Target, a subtilisin inhibitor domain-containing protein from Streptomyces: MRFGSPHVGSGMNEKLETSGNKPYRLDLVCDSTDVRKVTVSLTREASKKEVDVTCAGTARKPPVRINFPAGPPVTMTVAPASGAPLGLVVWELKTLDPTNVQGCADEIVGC

Starting antibody Fv, with heavy (HC) and light (LC) chains each numbered sequentially: VH: QITLKESGPTLVKPTQTLTLTCTFSGFSLTEPDIGVSWIRQPPGKALEWLALILVGDIKINNPSLKSRLTVTKDTSKNQVVLTMTNMDPVDTATYYCARVYGFSLIDYWGQGTLVTVSS VL: DIQMTQSPSSLSTSVGDRVTITCRASQGIDDDLAWYQQKPGKAPKLLIYEVTKLRSGVASRFSGSGSGTDFTFTISSLQPEDVATYFCQQYYEYPQTFGQGTKLEIK

Predicted structure:
């Protein structure tokens, strides 16, 4: 399991090692009162996916979740923001049992 | 050795505000993948998840309790505080604080404290 | 909210018997399922997480299985110290929710 909490204003460029034979789930949360959302870009080879993560102080938001198969590394990026907004983008990457994957809503390479 | 302990009043009157303190050791809330959750168990009933506080200031409350819940932390004291307003006899329960790993896995529990809400 | 429904609500059996408890989620929850043991007057103890993973220090007679919405907890050979209430929990979404529990007794 891998985990990170970069600052919203600084952005993020993280290379996720996604090898093996099990699918992955990426969970994303944004904690900020300065921005309403963060756009997270996921790139694997020629494929690209953008995901909006709402930055809420609201207590009810589940993590944004992205399931994808094992394969070449996924580059996860968030562009730096001008004005030095405060807040964190928090992420967690874990493997899933293939029998427990709930749909493949995302297409870094579809499930 | 990871431990958590709940402290606060064991008897409150209806309409009063409950304040419980979770004091823990063996971990810190400065660790990015560690949080603290509050859970309660009414006598003879199922556990009910109340709230979570994570790294930074991420706070998630059970919506069934609306704005009655406030969770705060004091990282320097290794403490998390639960405040619950407008207590009612149906809120009588054993209250637990617990360590959370990642976003959601509860892996260590405090011993719990019984809070009775009665006239 | 995700509802967790356990079966049976109570079970009485003999030392050495195999015990099976089931848990159904009202929707899919990936691998975000845990099983707890709770003895009277005590806090819950995490036994199994991610459906099948045994927590360090938990006896190998405990196991978990299942997929989708249907999950099973098994004690392969019941021991006297296993008398407790057992319940499942989903940690897939907030609020997290628990099964109502299964009270396990020895005949």
């Amino acid at each position: 399991m891998r985990f990170g909490s970069p600052h919203v204003g600084s952005g993020m460029n993280e290379k996720l090692e996604t090898s093996g034979n099990k699918p992955y789930r990426l969970d994303l949360v944004c904690d900020s009162t300065d921005v309403r959302k963060v756009t997270v870009s996921l790139t694997r080879e020629a494929s690209k996916k953008e995901v909006d993560v709402t930055c809420a102080g609201t207590a009810r938001k589940p993590p944004v979740r992205i399931n994808f198969p094992a394969g070449p590394p996924v580059t996860m990026t968030v562009a730096p923001a001008s004005g030095a907004p405060l807040g964190l983008v928090v992420w967690e990457l874990k493997t899933l049992d293939p029998t427990n994957v709930q749909g493949c809503a995302d297409e870094i390479v579809g499930c | 050795q990871i431990t958590l302990k709940e402290s606060g009043p064991t008897l409150v009157k209806p309409t009063q505000t409950l304040t419980l303190t979770c004091t823990f050791s063996g971990f810190s809330l400065t660790e990015p993948d560690i949080g603290v959750s509050w859970i309660r168990q009414p006598p003879g009933k199922a556990l009910e998840w109340l709230a979570l506080i994570l790294v930074g200031d991420i706070k998630i409350n059970n919506p069934s309790l609306k704005s009655r819940l406030t969770v705060t932390k004091d990282t320097s004291k290794n403490q998390v505080v639960l405040t619950m307003t407008n207590m009612d006899p149906v809120d009588t329960a054993t209250y637990y604080c617990a360590r959370v790993y990642g976003f959601s896995l509860i892996d260590y529990w405090g011993q719990g404290t019984l809070v009775t809400v009665s006239s | 909210d995700i509802q967790m429904t356990q079966s049976p609500s109570s079970l009485s059996t003999s030392v050495g018997d195999r015990v099976t408890i089931t848990c159904r989620a009202s929707q899919g929850i990936d691998d975000d399922l845990a099983w707890y043991q709770q003895k009277p007057g005590k806090a819950p103890k995490l036994l199994i997480y991610e459906v099948t993973k045994l927590r360090s220090g938990v006896a190998s007679r405990f196991s978990g299985s299942g997929s989708g919405t249907d999950f099973t907890f098994t004690i392969s050979s019941l021991q006297p110290e296993d008398v407790a209430t057992y319940f499942c929990q989903q940690y897939y979404e907030y609020p997290q929710t628990f099964g109502q529990g299964t009270k396990l007794e020895i005949k």

All structures and effects described here are a structural model's predictions, plausible but untested by experiment.

## Design 1: LC Tyr94Glu

LC Tyr94Glu, in CDR-L3, came out behind the starting design in the prediction and was dropped. The tyrosine had rested against target Pro63, whereas the variant could not be placed reliably. Aromatic rings pair well with proline, and glutamate probably offered a poor substitute.

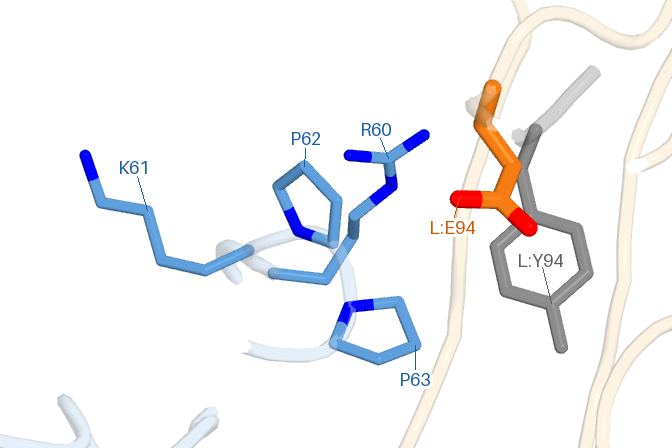
LC Tyr94Glu, with the old side chain gray, the new one orange, and target Arg60 to Pro63 blue. Throughout, dashed lines are the polar contacts of just the one model drawn; the text goes by what most predictions agree on, which may be fewer bonds.

## Design 2: HC Phe103Leu

With HC Phe103Leu, in CDR-H3, predicted binding was far stronger, and this became the working design. Leucine kept the ring's contacts with target Phe3, Asp27, Val29, Val90 and Glu92, gave up Trp91, and added a hydrogen bond from its backbone to Glu92. HC Ile58 also reached target Leu88. The smaller hydrophobic side chain may have let the loop settle better against the target's strands.

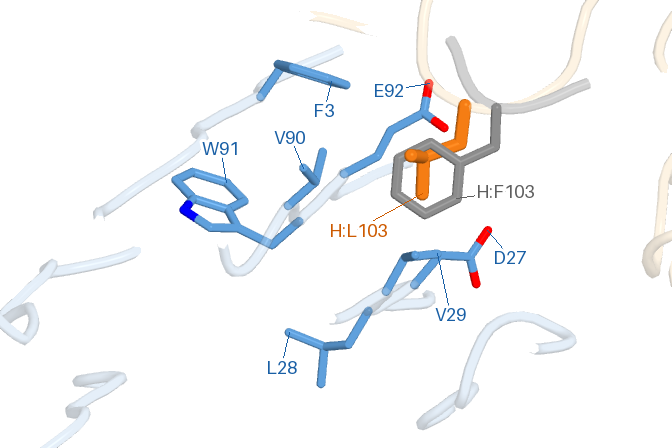
HC Phe103Leu among target Phe3, Asp27, Val29, Val90, Trp91 and Glu92.

## Design 3: HC Gly102Glu

Computed binding went down with HC Gly102Glu, also in CDR-H3, so glycine stayed. It had only grazed target Met1, Phe3 and Glu92, while glutamate pressed against Glu92, probably with some repulsion. Its neighbors suffered too: HC Tyr101 left target Met1, and HC Leu103 left target Phe3 and Val29.

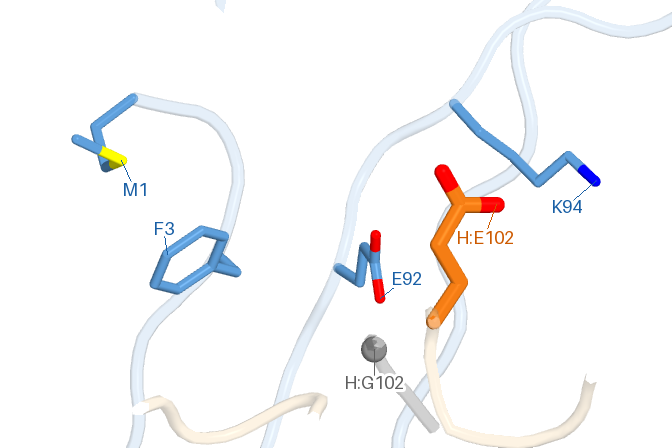
HC Gly102Glu near target Met1, Phe3, Glu92 and Lys94.

## Design 4: LC Asp32Asn

LC Asp32Asn, in CDR-L1, was far inferior to the working design by the score. Aspartate had formed salt bridges with target Arg25 and Lys94, and the variant gave no dependable structure of the complex. Since asparagine is similar in size but neutral, the missing charge was the likely cause.

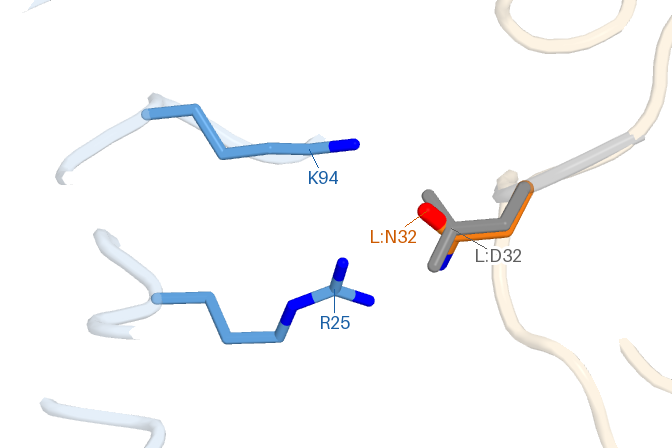
LC Asp32Asn overlaid on the earlier design's pose, beside target Arg25 and Lys94.

## Design 5: HC Gly102Ile

The predicted effect of HC Gly102Ile was negative. Isoleucine turned glycine's glancing contacts with target Phe3 and Glu92 into packing, but HC Leu103 stopped packing against those same residues. As an uncharged replacement also hurt, crowding or lost backbone freedom probably mattered here.

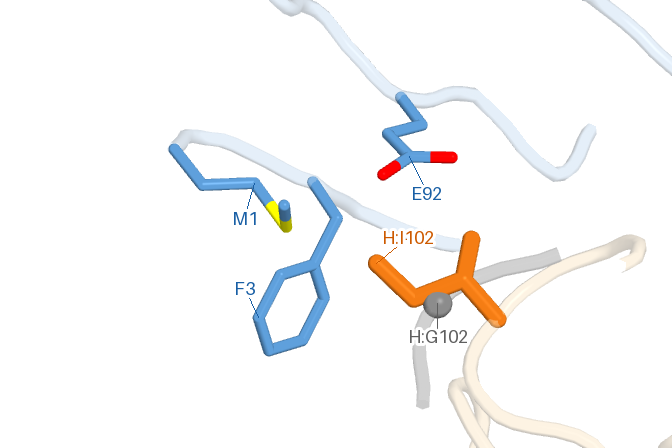
HC Gly102Ile with target Met1, Phe3 and Glu92.

## Design 6: HC Asp33Lys

HC Asp33Lys, in CDR-H1, left predicted binding about the same and was not kept. Both side chains lay against target Met1 and Phe3, suggesting that this contact cared little about the sign of the charge.

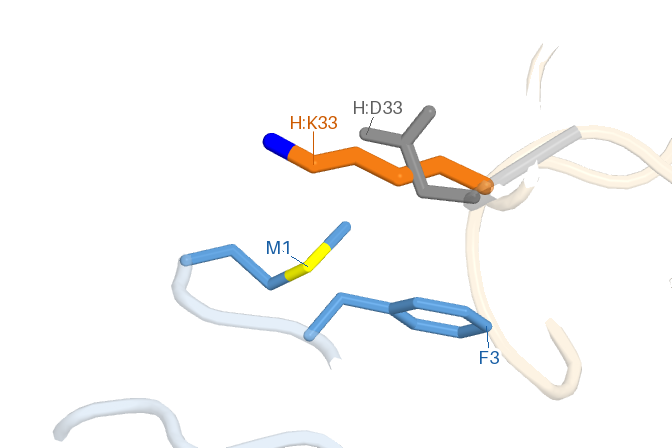
HC Asp33Lys beside target Met1 and Phe3.

## Design 7: HC Leu103Thr

Predicted binding was weaker with HC Leu103Thr, and leucine remained. Threonine hydrogen-bonded to target Glu92 but lacked leucine's packing across Phe3, Asp27, Val29, Val90 and Glu92. It was probably too short and polar for this patch, and new LC contacts elsewhere did not compensate.

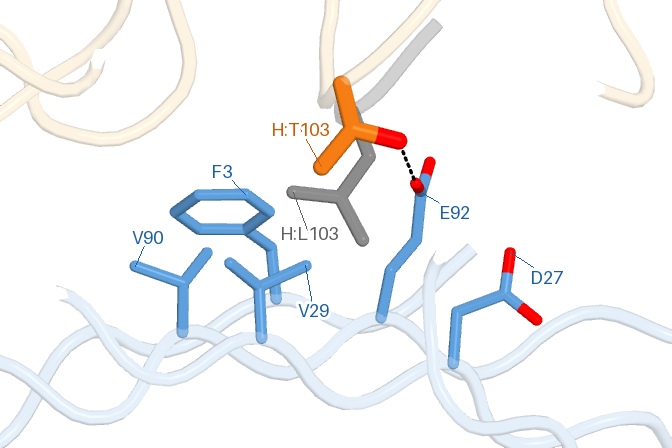
HC Leu103Thr among target Phe3, Asp27, Val29, Val90 and Glu92.

## Design 8: HC Asp33Gly

HC Asp33Gly was roughly level with the working design by the score and was set aside. Packing against target Met1 and Phe3 dwindled to a faint touch on Phe3, which gained HC Tyr101 as a partner and lost HC Leu103. The aspartate side chain appeared dispensable.

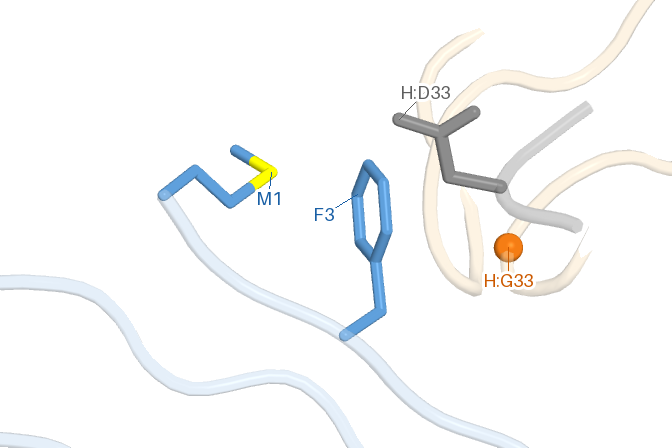
HC Asp33Gly near target Met1 and Phe3.

## Design 9: LC Glu50Pro

LC Glu50Pro, in CDR-L2, came out ahead in the prediction and joined the working design. The glutamate, initially salt-bridged to target Lys94, only brushed it by this stage, and proline made no consistent target contact. Elsewhere, LC Glu93 met target Lys61, and LC Tyr92 lost a hydrogen bond to target Arg65. These shifts did not clearly explain the gain, though proline may have stiffened the loop usefully.

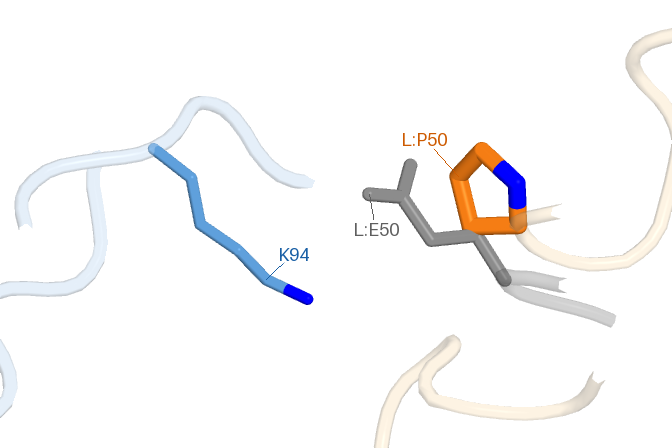
LC Glu50Pro with target Lys94.

## Design 10: HC Tyr101Leu

Computed binding went down sharply with HC Tyr101Leu, in CDR-H3. Tyrosine had leaned on target Met1, whereas leucine lay against Phe3, which lost its contact with HC Leu103. HC Val55 also left target Ser5. Methionine packs well against aromatic rings, so hydrophobicity alone may have been insufficient.

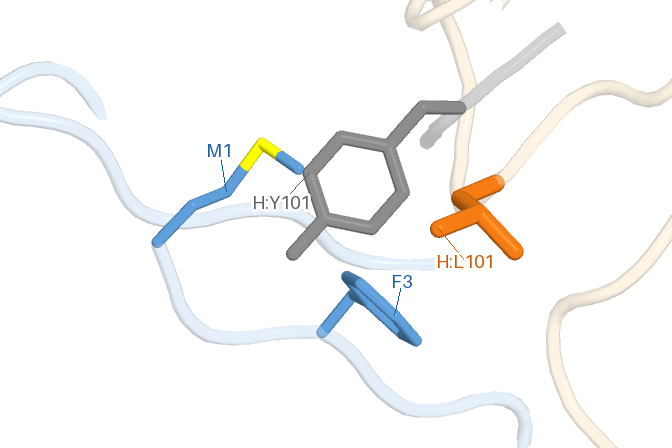
HC Tyr101Leu beside target Met1 and Phe3.

## Design 11: LC Lys53Arg

The predicted effect of LC Lys53Arg, in CDR-L2, was about neutral, so lysine stayed. It had sat near the similarly charged target Lys22, while arginine found no lasting partner on the target. Neither appeared to contribute much.

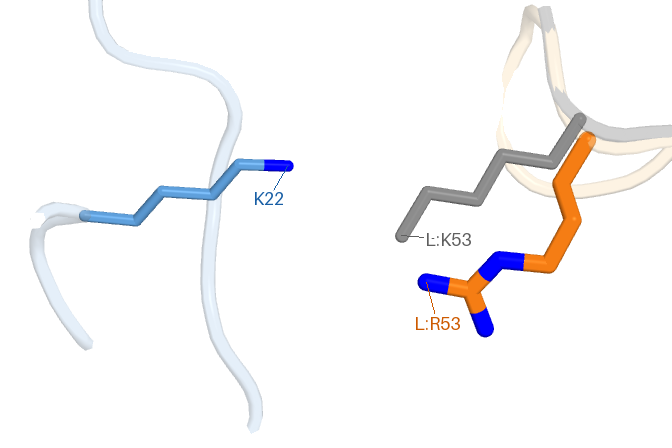
LC Lys53Arg with target Lys22.

## Design 12: HC Asp33Glu and LC Asp30Glu

Together, HC Asp33Glu and LC Asp30Glu were superior by the score, and both entered the working design. HC Glu33 contacted target Phe3 as aspartate had. In CDR-L1, LC Glu30 preserved the salt bridge to target Arg25, the contact with Leu96 and the hydrogen bond to the Gln102 backbone. It added a hydrogen bond to target Asn67 and packing against Gln102. Its longer reach was a plausible explanation, but neither change was tested alone.

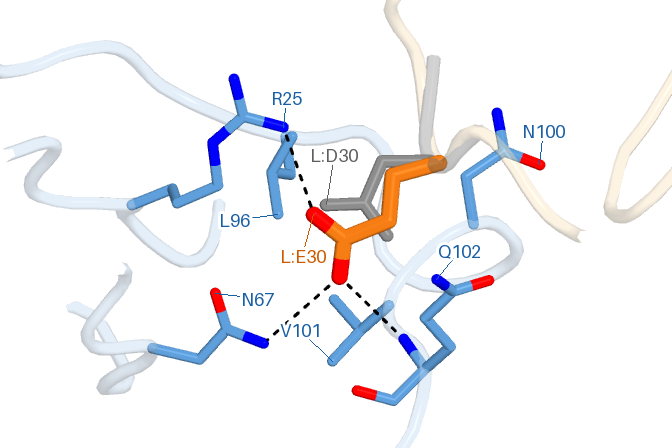
LC Asp30Glu among target Arg25, Asn67, Leu96 and Gln102.

## Design 13: HC Glu33His and HC Lys59Thr

Pairing HC Glu33His with HC Lys59Thr left computed binding essentially unchanged, and neither was adopted. Histidine maintained the contact with target Phe3, while in CDR-H2 threonine gave up lysine's marginal touch on target Thr58. HC Ile58 regained target Leu88, and LC Asp32 lost a salt bridge to target Arg65, shifts that may have offset each other.

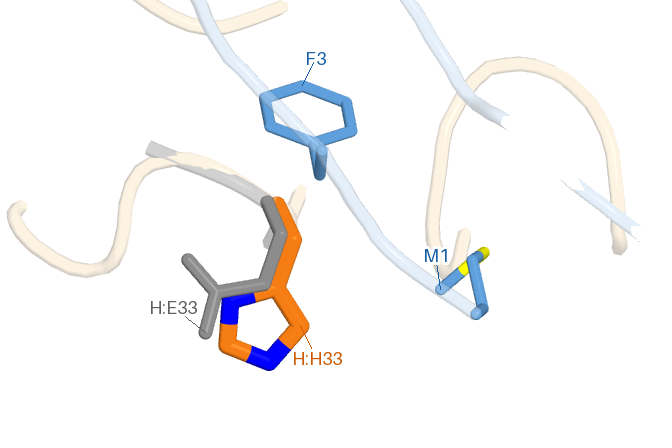
HC Glu33His near target Met1 and Phe3.

## Design 14: HC Pro32Tyr

HC Pro32Tyr, in CDR-H1, came out behind the working design in the prediction. Proline had skimmed target Phe3 and Ser5, and tyrosine made fuller contact with Phe3. The contacts did not account for the decline; proline may have been supporting the loop's shape.

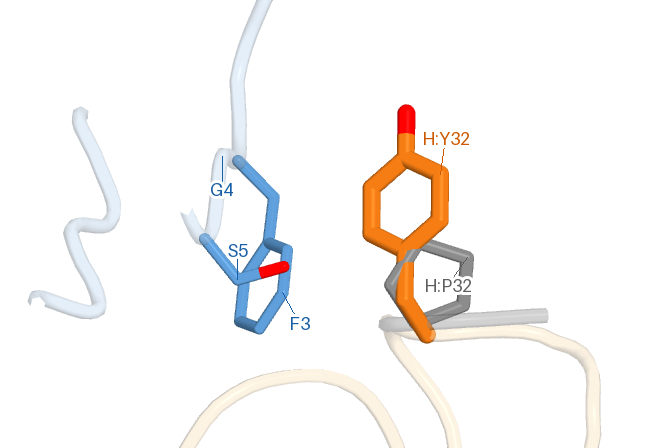
HC Pro32Tyr beside target Phe3, Gly4 and Ser5.

## Design 15: HC Tyr101Pro

Predicted binding was much weaker with HC Tyr101Pro. The contact with target Met1 vanished without replacement, and HC Leu103 again came away from target Phe3. Besides removing the aromatic ring, proline may have distorted the CDR-H3 backbone.

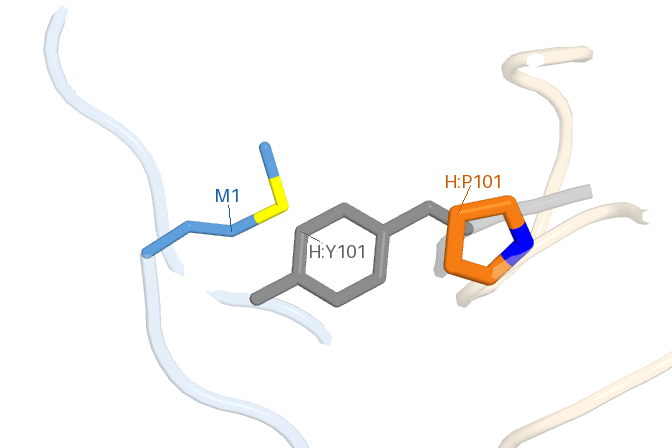
HC Tyr101Pro with target Met1.

## Design 16: HC Gly102Asp

HC Gly102Asp had a strongly negative predicted effect. Glycine had fitted lightly beside target Met1, Phe3 and Glu92, but the variant's placement was too uncertain to interpret. Crowding or restriction of the loop, compounded by a negative charge near target Glu92, was a reasonable inference.

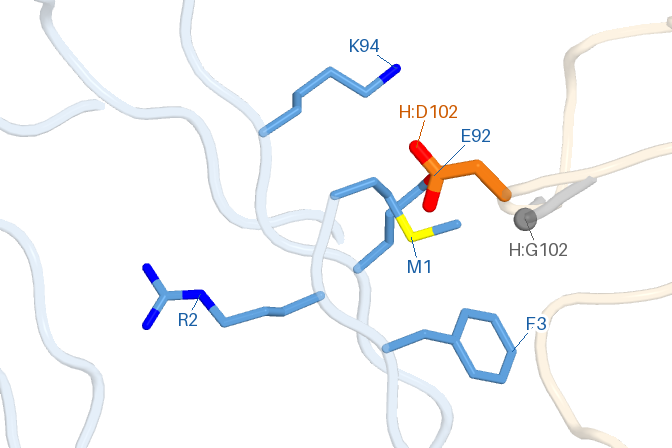
HC Gly102Asp overlaid on the earlier design's pose, near target Met1, Arg2, Phe3, Glu92 and Lys94.

## Design 17: HC Tyr101Val

HC Tyr101Val was inferior by the score, so tyrosine remained. Valine lost target Met1 and scarcely reached Glu92, while HC Leu103 lost target Phe3. That last loss had been tolerated in Design 8, which pointed to the tyrosine and its Met1 contact as what all three replacements lacked. The contacts did not show why valine cost less than leucine.

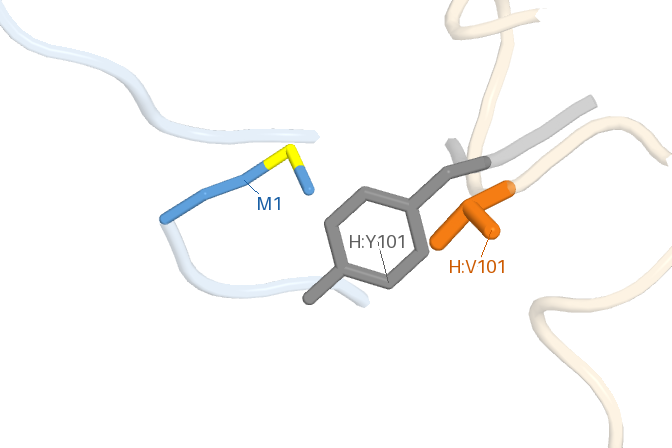
HC Tyr101Val with target Met1.

## The best design and what the target wants

The best was Design 12, carrying HC Asp33Glu, HC Phe103Leu, LC Asp30Glu and LC Glu50Pro. Its predicted binding was far stronger than the starting design's, and its interface was modelled with confidence.

Final sequence: VH: QITLKESGPTLVKPTQTLTLTCTFSGFSLTEPEIGVSWIRQPPGKALEWLALILVGDIKINNPSLKSRLTVTKDTSKNQVVLTMTNMDPVDTATYYCARVYGLSLIDYWGQGTLVTVSS VL: DIQMTQSPSSLSTSVGDRVTITCRASQGIEDDLAWYQQKPGKAPKLLIYPVTKLRSGVASRFSGSGSGTDFTFTISSLQPEDVATYFCQQYYEYPQTFGQGTKLEIK

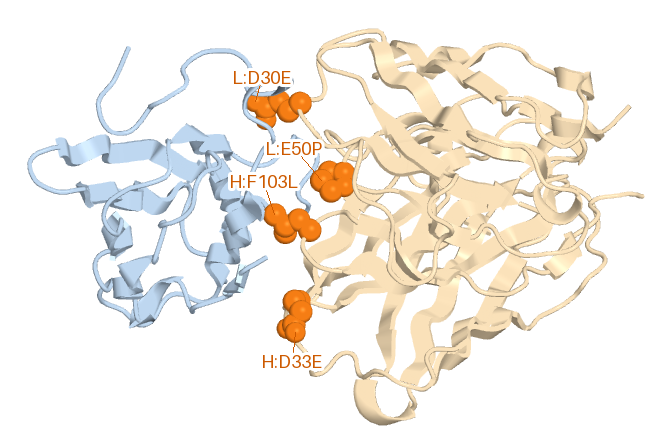
The final complex, with the target pale blue, the binder pale orange, and side chains that differ from the start as orange spheres.

In CDR-H3, the predictions favored tyrosine at HC 101 against target Met1, glycine at HC 102, and a medium-sized hydrophobic leucine at HC 103, covering target Phe3, Asp27 and Val29 with its backbone hydrogen-bonded to Glu92. In CDR-L1, they favored acids: LC Asp32 facing target Arg25, Arg65 and Lys94, and LC Glu30, tested only alongside HC Glu33, reaching target Arg25 and Asn67. HC Val55, HC Ile58, LC Asp31 and LC Tyr92 also made contacts but were never varied.

The predictions also preferred proline at LC 50 and HC 32 and tyrosine at LC 94, each against a single alternative, while HC 33 tolerated varied chemistry. They argued against adding a side chain at HC 102, replacing the aromatic ring at HC 101, putting a bulky ring or a small polar residue at HC 103, and neutralizing LC Asp32.